# Fitting a minibinder to a helix and strand edge of MoaC

A glutamine on a helix of archaeal cyclic pyranopterin monophosphate synthase MoaC sits in mixed company, with hydrophobic side chains along the helix, a charged loop before it and a β-strand edge nearby. This surface is the target of a 66-residue minibinder. All structures and binding effects here are computed, not measured, and may be mistaken.

Target sequence: MVDISKKPVVEREALAEGVIILKPETIKLIKENKIEKGDVLQISSVCALNAVKKTPELVPFCHPIPIESVRPEFEIGDTYIKVRVKVKASSKTGVEMDALSGVLNALLNIWDLVKKYEKDSSGNYPFTRIQDVRVVKKVKYD

Starting binder: VDPIQVELRFRFDFDDPEDSDERRRLRREFKRLMRRLGFEVRLRGEPSPRSMARAVELARELLARQ

Here is the predicted structure of the unmutated complex.
């Protein structure tokens, strides 16, 4: 863990995003709220919040940050769901890892919630993938 | 310690604002559980009772693991 004891506390935000690729049939079920395990977007949004708060457990060398706000958002396309997570804090370090943790855990939970609809006859996932995970923007208000 | 401010958007932010007693109770319970988890949640939209019940179940499970 890097020594940051002399850094100033400033307002910071980060926006991260990522995409899960799904079959059109699965997307239809999500839009119709017919997924057996529950409302995919609602459950995944709570999972994103929890992961942001638990970022020091997921990324052990990341400094713990008292998070001030989290905003998960979803875009549903014909064959994809895009997750975006915006995080704000007053801190000595950036919050991009916290935002990434939220995105990744939301995507992972989307996969789990829909996996029965994505499997082939062998139990594999020939279509499903998580891709394009990135930090869209970091802001430091000094 | 201030709670984390959160806005959650559900897919049906639309034309029928009337809540059943069950829907209203589930929304209150969800917000209460999320506050215990450290989140002040502002809800946008009108999720089905099924969707709210599952969210409440998840929040309870997360609290139990603390």
């Amino acid at each position: 863990m890097v020594d940051i004891s002399k850094k100033p506390v400033v307002e910071r935000e980060a926006l991260a995003e990522g995409v899960i690729i799904l079959k059109p049939e699965t997307i239809k079920l999500i839009k119709e709220n017919k997924i057996e395990k529950g409302d995919v977007l609602q459950i995944s949004s709570v999972c994103a919040l929890n992961a942001v708060k638990k970022t020091p457990e997921l990324v052990p060398f990341c400094h713990p940050i008292p998070i001030e706000s989290v905003r998960p958002e979803f875009e549903i396309g014909d064959t994809y769901i895009k997750v975006r997570v915006k995080v704000k804090a007053s801190s000595k370090t950036g919050v991009e890892m916290d935002a990434l943790s939220g995105v990744l855990n939301a995507l992972l939970n989307i996969w789990d919630l829909v996996k029965k609809y994505e499997k082939d006859s062998s139990g594999n996932y020939p279509f499903t993938r998580i891709q394009d995970v990135r930090v869209v923007k970091k802001v430091k208000y000094d | 310690v201030d709670p984390i401010q959160v806005e959650l958007r559900f897919r049906f932010d639309f034309d029928d604002p009337e809540d059943s007693d069950e829907r209203r109770r589930l929304r209150r319970e969800f917000k209460r559980l999320m506050r215990r988890l450290g989140f002040e949640v502002r809800l946008r939209g009108e999720p089905s009772p099924r969707s709210m019940a599952r969210a409440v179940e998840l929040a309870r499970e997360l609290l139990a693991r603390q």

That glutamine is Gln42, and the binder's Phe10 and Ala55 initially rest against it. The binder's first strand pairs with the target's backbone at Glu68 and Val70, while its helices cover the target's Ile43 and Val46. Each variant is compared with the working design, the best so far, and every change names a binder position.

## 1. V1Q/A55L

The binder's Val1 has no lasting contact, and Ala55, in its second helix, lies against the target's Gln42. With V1Q/A55L, the binder is predicted to bind more strongly, and this becomes the working design.

Leu55 reaches the target's Ile43 as well as Gln42, while Gln1 grazes its Pro66. Added hydrophobic burial plausibly outweighs the hydrogen bonds that the binder's Arg50 loses, although neither change is tested alone.

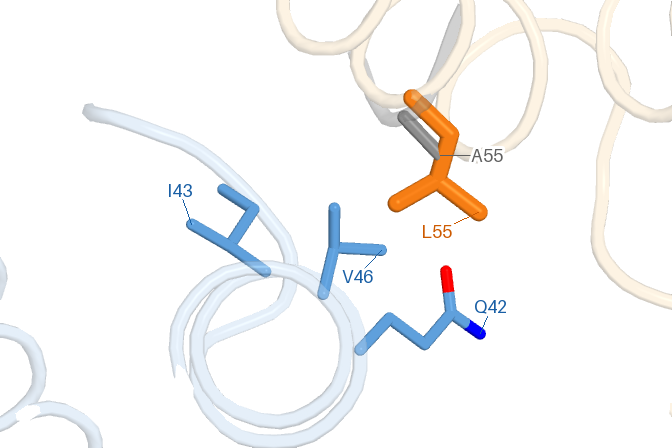
A55L beside the target's Gln42, Ile43 and Val46, with the old side chain gray, the new one orange and target residues blue. These views use one predicted model apiece and draw its polar contacts as dashes; the text counts only contacts that most of the models share.

## 2. S51A/L55A

In the second helix, Ser51 lightly touches the target's Asn33, Asp39 and Gln42, and Leu55 covers Gln42 and Ile43. After S51A/L55A, the binder is expected to bind far more loosely, and both changes are dropped.

Ala51 rests on the target's Asp39 but has no hydroxyl to offer, and Ala55 falls short of Ile43. Either loss may matter, and a new salt bridge from the binder's Glu7 to the target's Arg71 does not compensate.

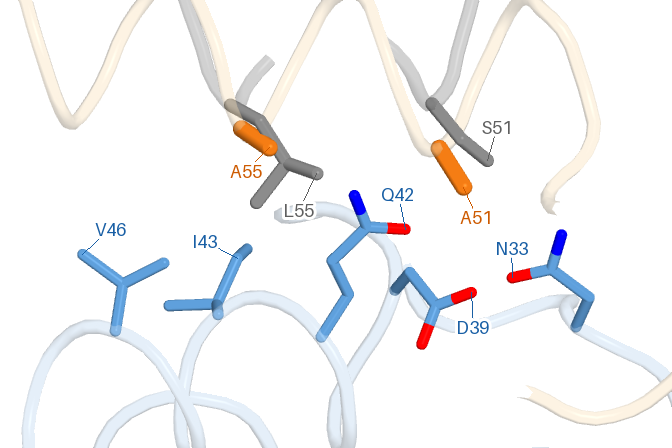
L55A and S51A near the target's Asn33, Asp39, Gln42 and Ile43.

## 3. F10E

Phe10, in the loop after the binder's first strand, leans on the target's Gln42. The F10E variant shows essentially unchanged predicted binding and is not kept.

Glu10 only brushes Gln42, while the binder's Arg9 gains a salt bridge to the target's Glu73. The aromatic ring seems dispensable, or its loss is offset.

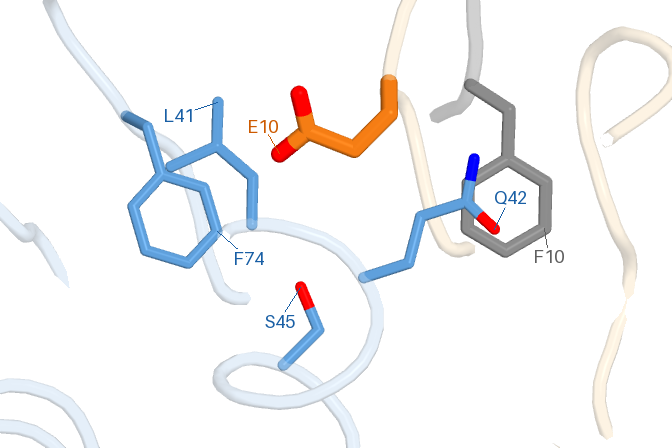
F10E with the target's Leu41, Gln42, Ser45 and Phe74.

## 4. P47A/R50P

The binder's loop residue Pro47 skims the target's Gln42, and Arg50, in the second helix, skims Asn33 and Glu36. Calculations indicate that P47A/R50P is neutral toward complex formation, so the working design stands.

Ala47 keeps the light touch, Pro50 has no lasting contact, and the binder's Arg54 settles against the target's Ile43. The original contacts were probably too slight to be missed.

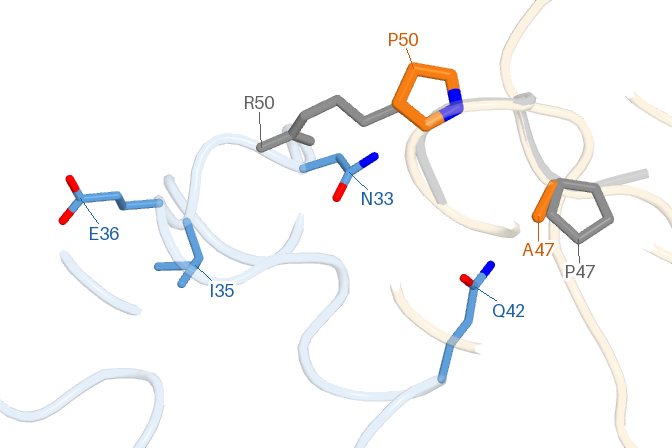
P47A and R50P near the target's Asn33, Ile35, Glu36 and Gln42.

## 5. R9P/F10E

The binder's Arg9 lies near a like charge, the target's Arg71, and Phe10 leans on Gln42. Given R9P/F10E, the binder is predicted to bind more strongly, and both changes are carried forward.

Pro9 nestles against the target's Ser45 and Phe74, and its backbone hydrogen-bonds to Gln42, which Glu10 only grazes. The binder's Glu7 and Arg11 form salt bridges with the target's Arg71 and Asp39, respectively. Since F10E alone is neutral, proline is the likely source of the gain, perhaps by stiffening the loop and removing a repulsion.

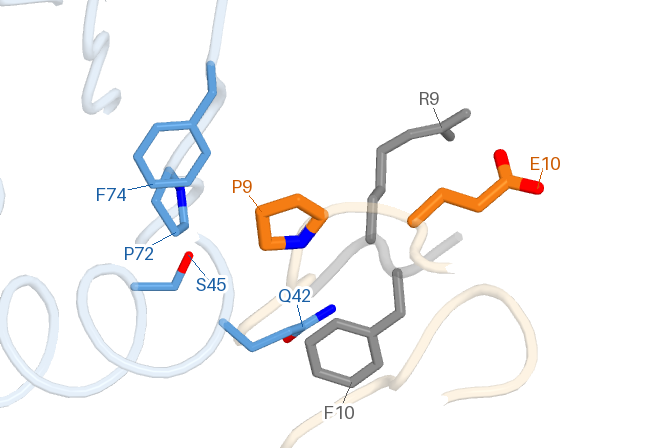
R9P and F10E beside the target's Gln42, Ser45, Pro72 and Phe74.

## 6. Q1L/R44Y

The binder's Gln1 grazes the target's Pro66, while its loop residue Arg44 forms a salt bridge with the target's Glu73, close to Arg71. After Q1L/R44Y, the binder is expected to bind far more loosely, and the pair is discarded.

The variant has no reliable modelled position on the target, so its contacts cannot be read. The modest original contacts do not explain so large a loss.

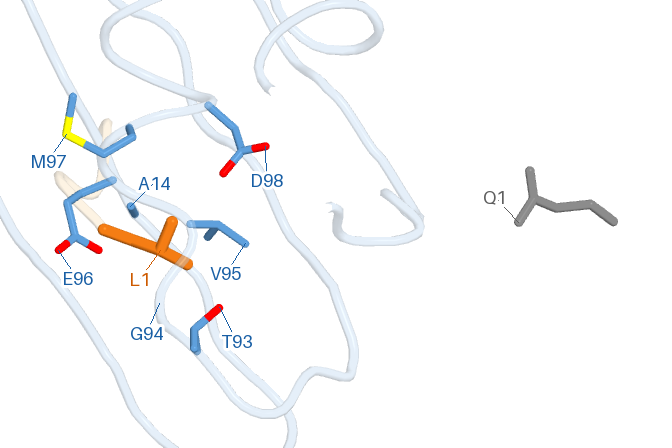
Q1L, with the variant laid onto the earlier design's pose, near the target's Ala14 and Thr93 through Asp98.

## 7. M34S/F39L

Met34, in the binder's first helix, covers the target's Val46, and Phe39, in its second strand, lies on Leu49 and Lys53. The M34S/F39L variant shows greatly reduced predicted binding and is set aside.

No dependable arrangement of the complex emerges. Both changes shrink side chains over the target's helix, so lost hydrophobic packing is a reasonable explanation, though their shares are unknown.

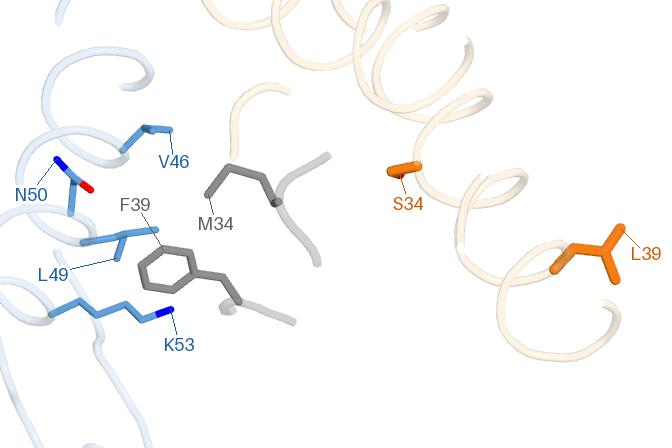
M34S and F39L, with the variant superposed on the earlier pose, by the target's Val46, Leu49, Asn50 and Lys53.

## 8. M52V

Met52 belongs to the binder's second helix and makes no persistent contact with the target. Calculations indicate that M52V is neutral toward complex formation, and it is not adopted.

Val52 also stays clear of the target, which probably explains the tolerance.

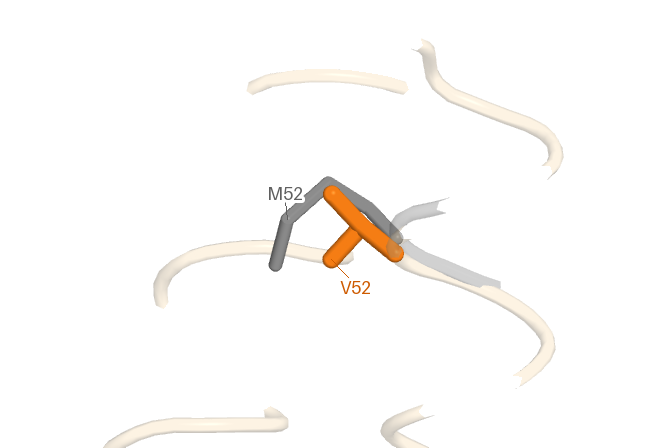
M52V, with no target residue close enough to be drawn.

## 9. P9N/R54Y

The binder's Pro9 engages the target's Gln42, Ser45 and Phe74, and Arg54, in the second helix, hydrogen-bonds to the backbone of the target's Lys37. With P9N/R54Y, the binder is predicted to bind less strongly, so the working design is retained.

Tyr54 bonds to the backbone of the target's Glu36 and lies on Lys37 and Gly38, but Asn9 only brushes Gln42 and Pro72. Losing the proline's fit may cost more than tyrosine supplies, although the effects are not separated.

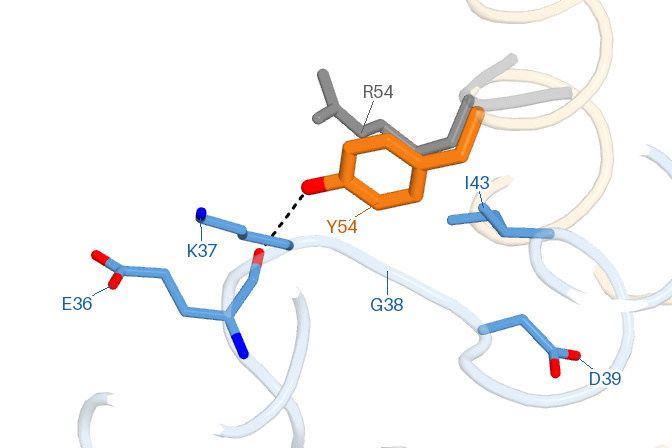
R54Y beside the target's Glu36, Lys37, Gly38 and Asp39.

## 10. L8A/L62R

The binder's loop residue Leu8 loosely touches the target's Gln42, Ser45, Val46, Leu49 and Pro72, while Leu62, in the second helix, rests on Asn50. After L8A/L62R, the binder is expected to bind far more loosely, and neither change is kept.

The model cannot place this variant with confidence. Alanine may leave a cavity, and arginine brings a charge to the edge of a hydrophobic patch. Either could be responsible.

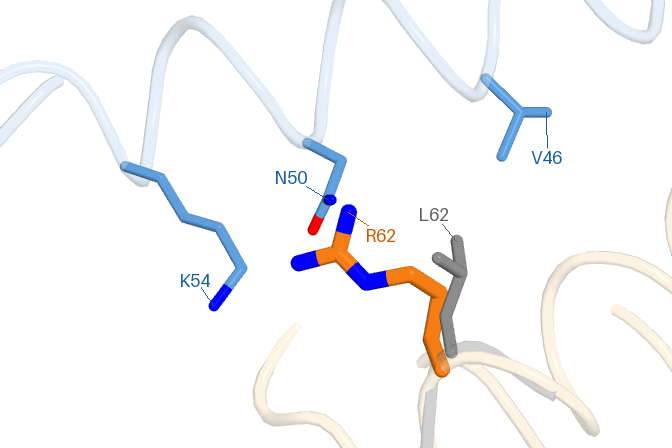
L62R, with the variant laid onto the earlier pose, near the target's Val46, Asn50 and Lys54.

## 11. P9R/R44T

The binder's Pro9 sits against the target's Gln42, Ser45 and Phe74, and its Arg44 pairs with the target's Glu73. The P9R/R44T variant shows sharply reduced predicted binding and is rejected.

Its placement on the target is uncertain. Giving up both the proline's packing and the salt bridge may be to blame. Earlier designs dock with Arg9, so that residue alone is an incomplete explanation.

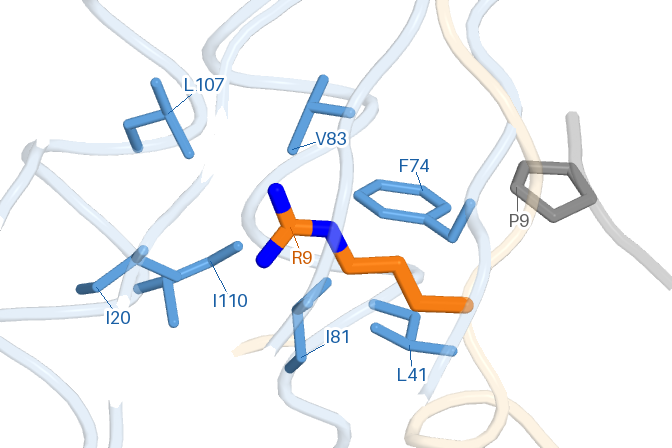
P9R, with the variant superposed on the earlier pose, among target residues including Leu41, Phe74, Ile81 and Val83.

## 12. F12V

The binder's loop residue Phe12 has no sustained contact with the target. Calculations indicate that F12V is neutral toward complex formation, and phenylalanine stays.

Val12 makes no lasting contact either, so the interface appears not to need this ring.

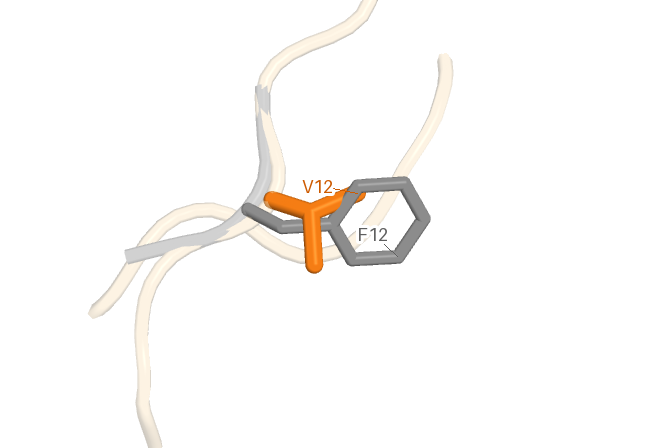
F12V, with no target residue near enough to show.

## 13. P47V

In the present working design, the loop residue Pro47 has no steady partner on the target. With P47V, the binder is predicted to bind about as strongly, and the change is not taken up.

Val47 just reaches the target's Gln42. As with alanine earlier, so light a contact seems to count for little.

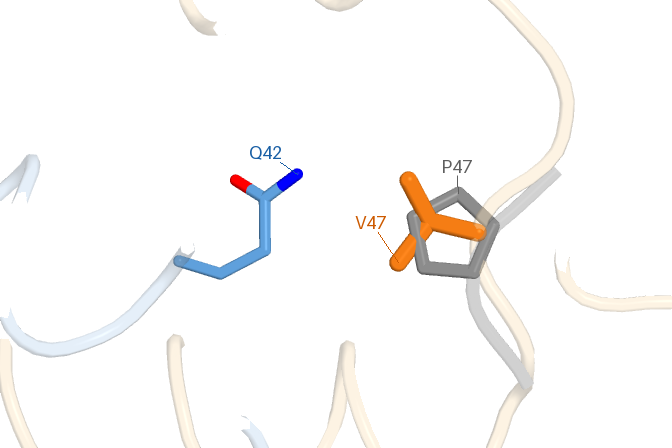
P47V next to the target's Gln42.

## 14. P3E/P9V

The binder's Pro3, just before its first strand, grazes the target's Glu68, and Pro9 engages Gln42, Ser45 and Phe74. After P3E/P9V, the binder is expected to bind far more loosely, so both prolines remain.

Glu3 still grazes the target's Glu68, now bringing a like charge, and Val9 has no lasting contact. The binder's Arg11 also loses its packing on the target's Gln42, and Arg54 its bond to Lys37. Valine may fail to hold the loop as proline does, though Glu3 could contribute.

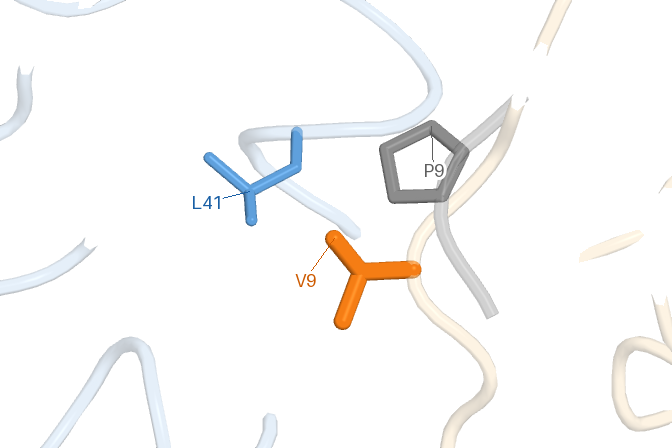
P9V near the target's Leu41, with the old binder laid onto the new pose.

## 15. L8M

The binder's Leu8 makes only glancing contact with the target's Gln42, Ser45, Val46, Leu49 and Pro72. The L8M variant shows improved predicted binding and becomes the working design.

Met8 packs properly against Gln42 and Ser45. Farther away, the binder's Arg50 gains a hydrogen bond to the backbone of the target's Asn33, and Ser51 gains one to Asp39. The gain belongs to this single change, probably because a flexible, unbranched side chain fits where leucine's fork sits loosely.

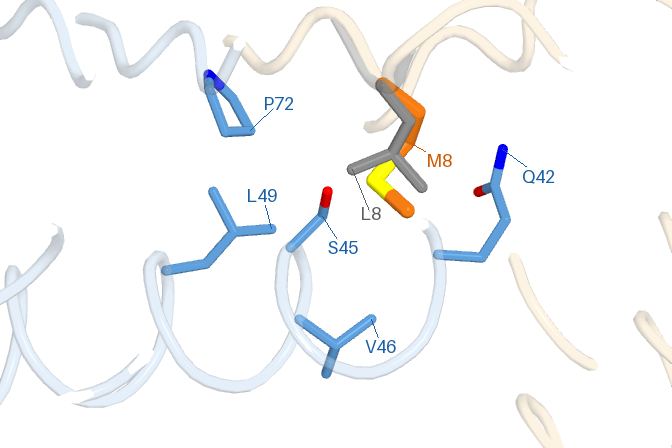
L8M among the target's Gln42, Ser45, Val46, Leu49 and Pro72.

## 16. V6Y/M8T

Val6, in the binder's first strand, lies on the target's Leu49, and Met8 on Gln42 and Ser45. Calculations indicate that V6Y/M8T disfavors complex formation, and it is not carried forward.

Tyr6 hydrogen-bonds to the target's Ser45 and spreads over Val46, Leu49 and Pro72, but Thr8 hardly reaches Pro72. The binder's Pro9 loses its bond to the target's Gln42, and Arg11 its salt bridge to Asp39. A bulky ring, a shortened neighbor or both may unseat the loop.

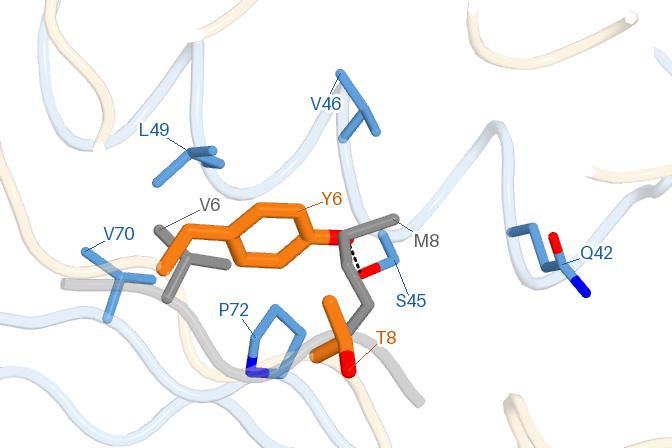
V6Y and M8T with the target's Gln42, Ser45, Val46, Leu49 and Pro72.

## 17. R65A

Arg65, at the end of the binder's second helix, has no persistent target contact. With R65A, the binder is predicted to bind about as strongly, and the working design stands.

Ala65 is equally detached, suggesting that this charge contributes little to recognition.

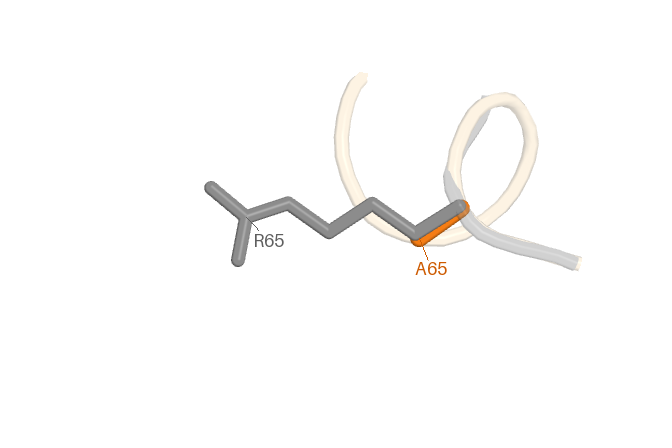
R65A, with no target residue within drawing range.

## 18. R44P

The binder's Arg44 forms a salt bridge with the target's Glu73 while lying near the like-charged Arg71. After R44P, the binder is expected to bind as before, and the change is not kept.

Pro44 has no lasting contact, and the binder's Ser51 lets go of the target's Asp39. Attraction and repulsion at position 44 may roughly cancel. The lost salt bridge alone is therefore unlikely to explain variants 6 and 11.

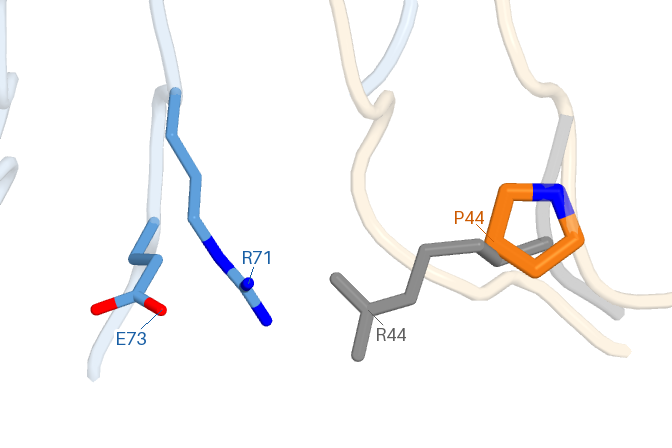
R44P beside the target's Arg71 and Glu73.

## What the target asks of a binder

The best design overall is variant 15, which carries V1Q/L8M/R9P/F10E/A55L. It has a confidently modelled interface and is predicted to bind far better than the starting binder.

Final binder: QDPIQVEMPERFDFDDPEDSDERRRLRREFKRLMRRLGFEVRLRGEPSPRSMARLVELARELLARQ

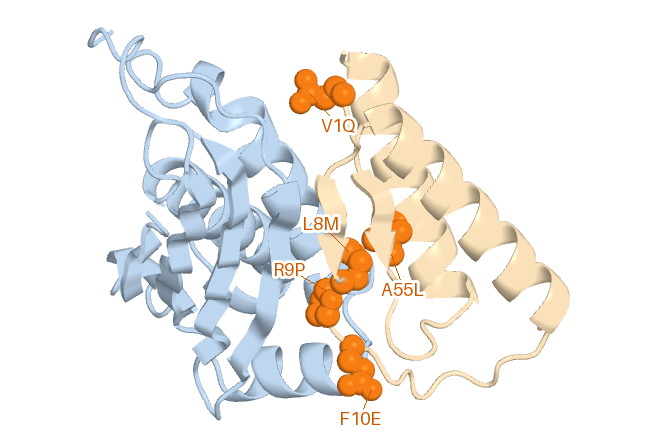
The whole final complex, with the target pale blue, the binder pale orange and side chains that differ from the start as orange spheres.

The predictions favor a binder strand, Ile4 through Glu7, that pairs with the target's Glu68 and Val70 and offers an acid to Arg71. They then favor a closely fitted loop at the target's Gln42 and Ser45, with flexible methionine at binder position 8 and rigid proline at 9, followed by Arg11 facing the target's Asp39.

Over the target's helix, the favored design keeps substantial hydrophobic side chains: Phe30 and Met34 on Val46, Phe39 on Leu49 and Lys53, Leu55 and Leu58 on Ile43, and Leu62 on Asn50. The binder's polar Arg50, Ser51 and Arg54 meet the target's loop from Asn33 to Asp39, though these bonds come and go. Binder positions 10, 12, 47, 52 and 65 tolerate the substitutions tried, and position 44 accepts proline.

The predictions argue against replacing Pro9, shortening residue 8 or trimming the hydrophobic cover, although those warnings come from paired changes. They give little reason to seek new contacts at the expense of the loop's fit around the target's Gln42.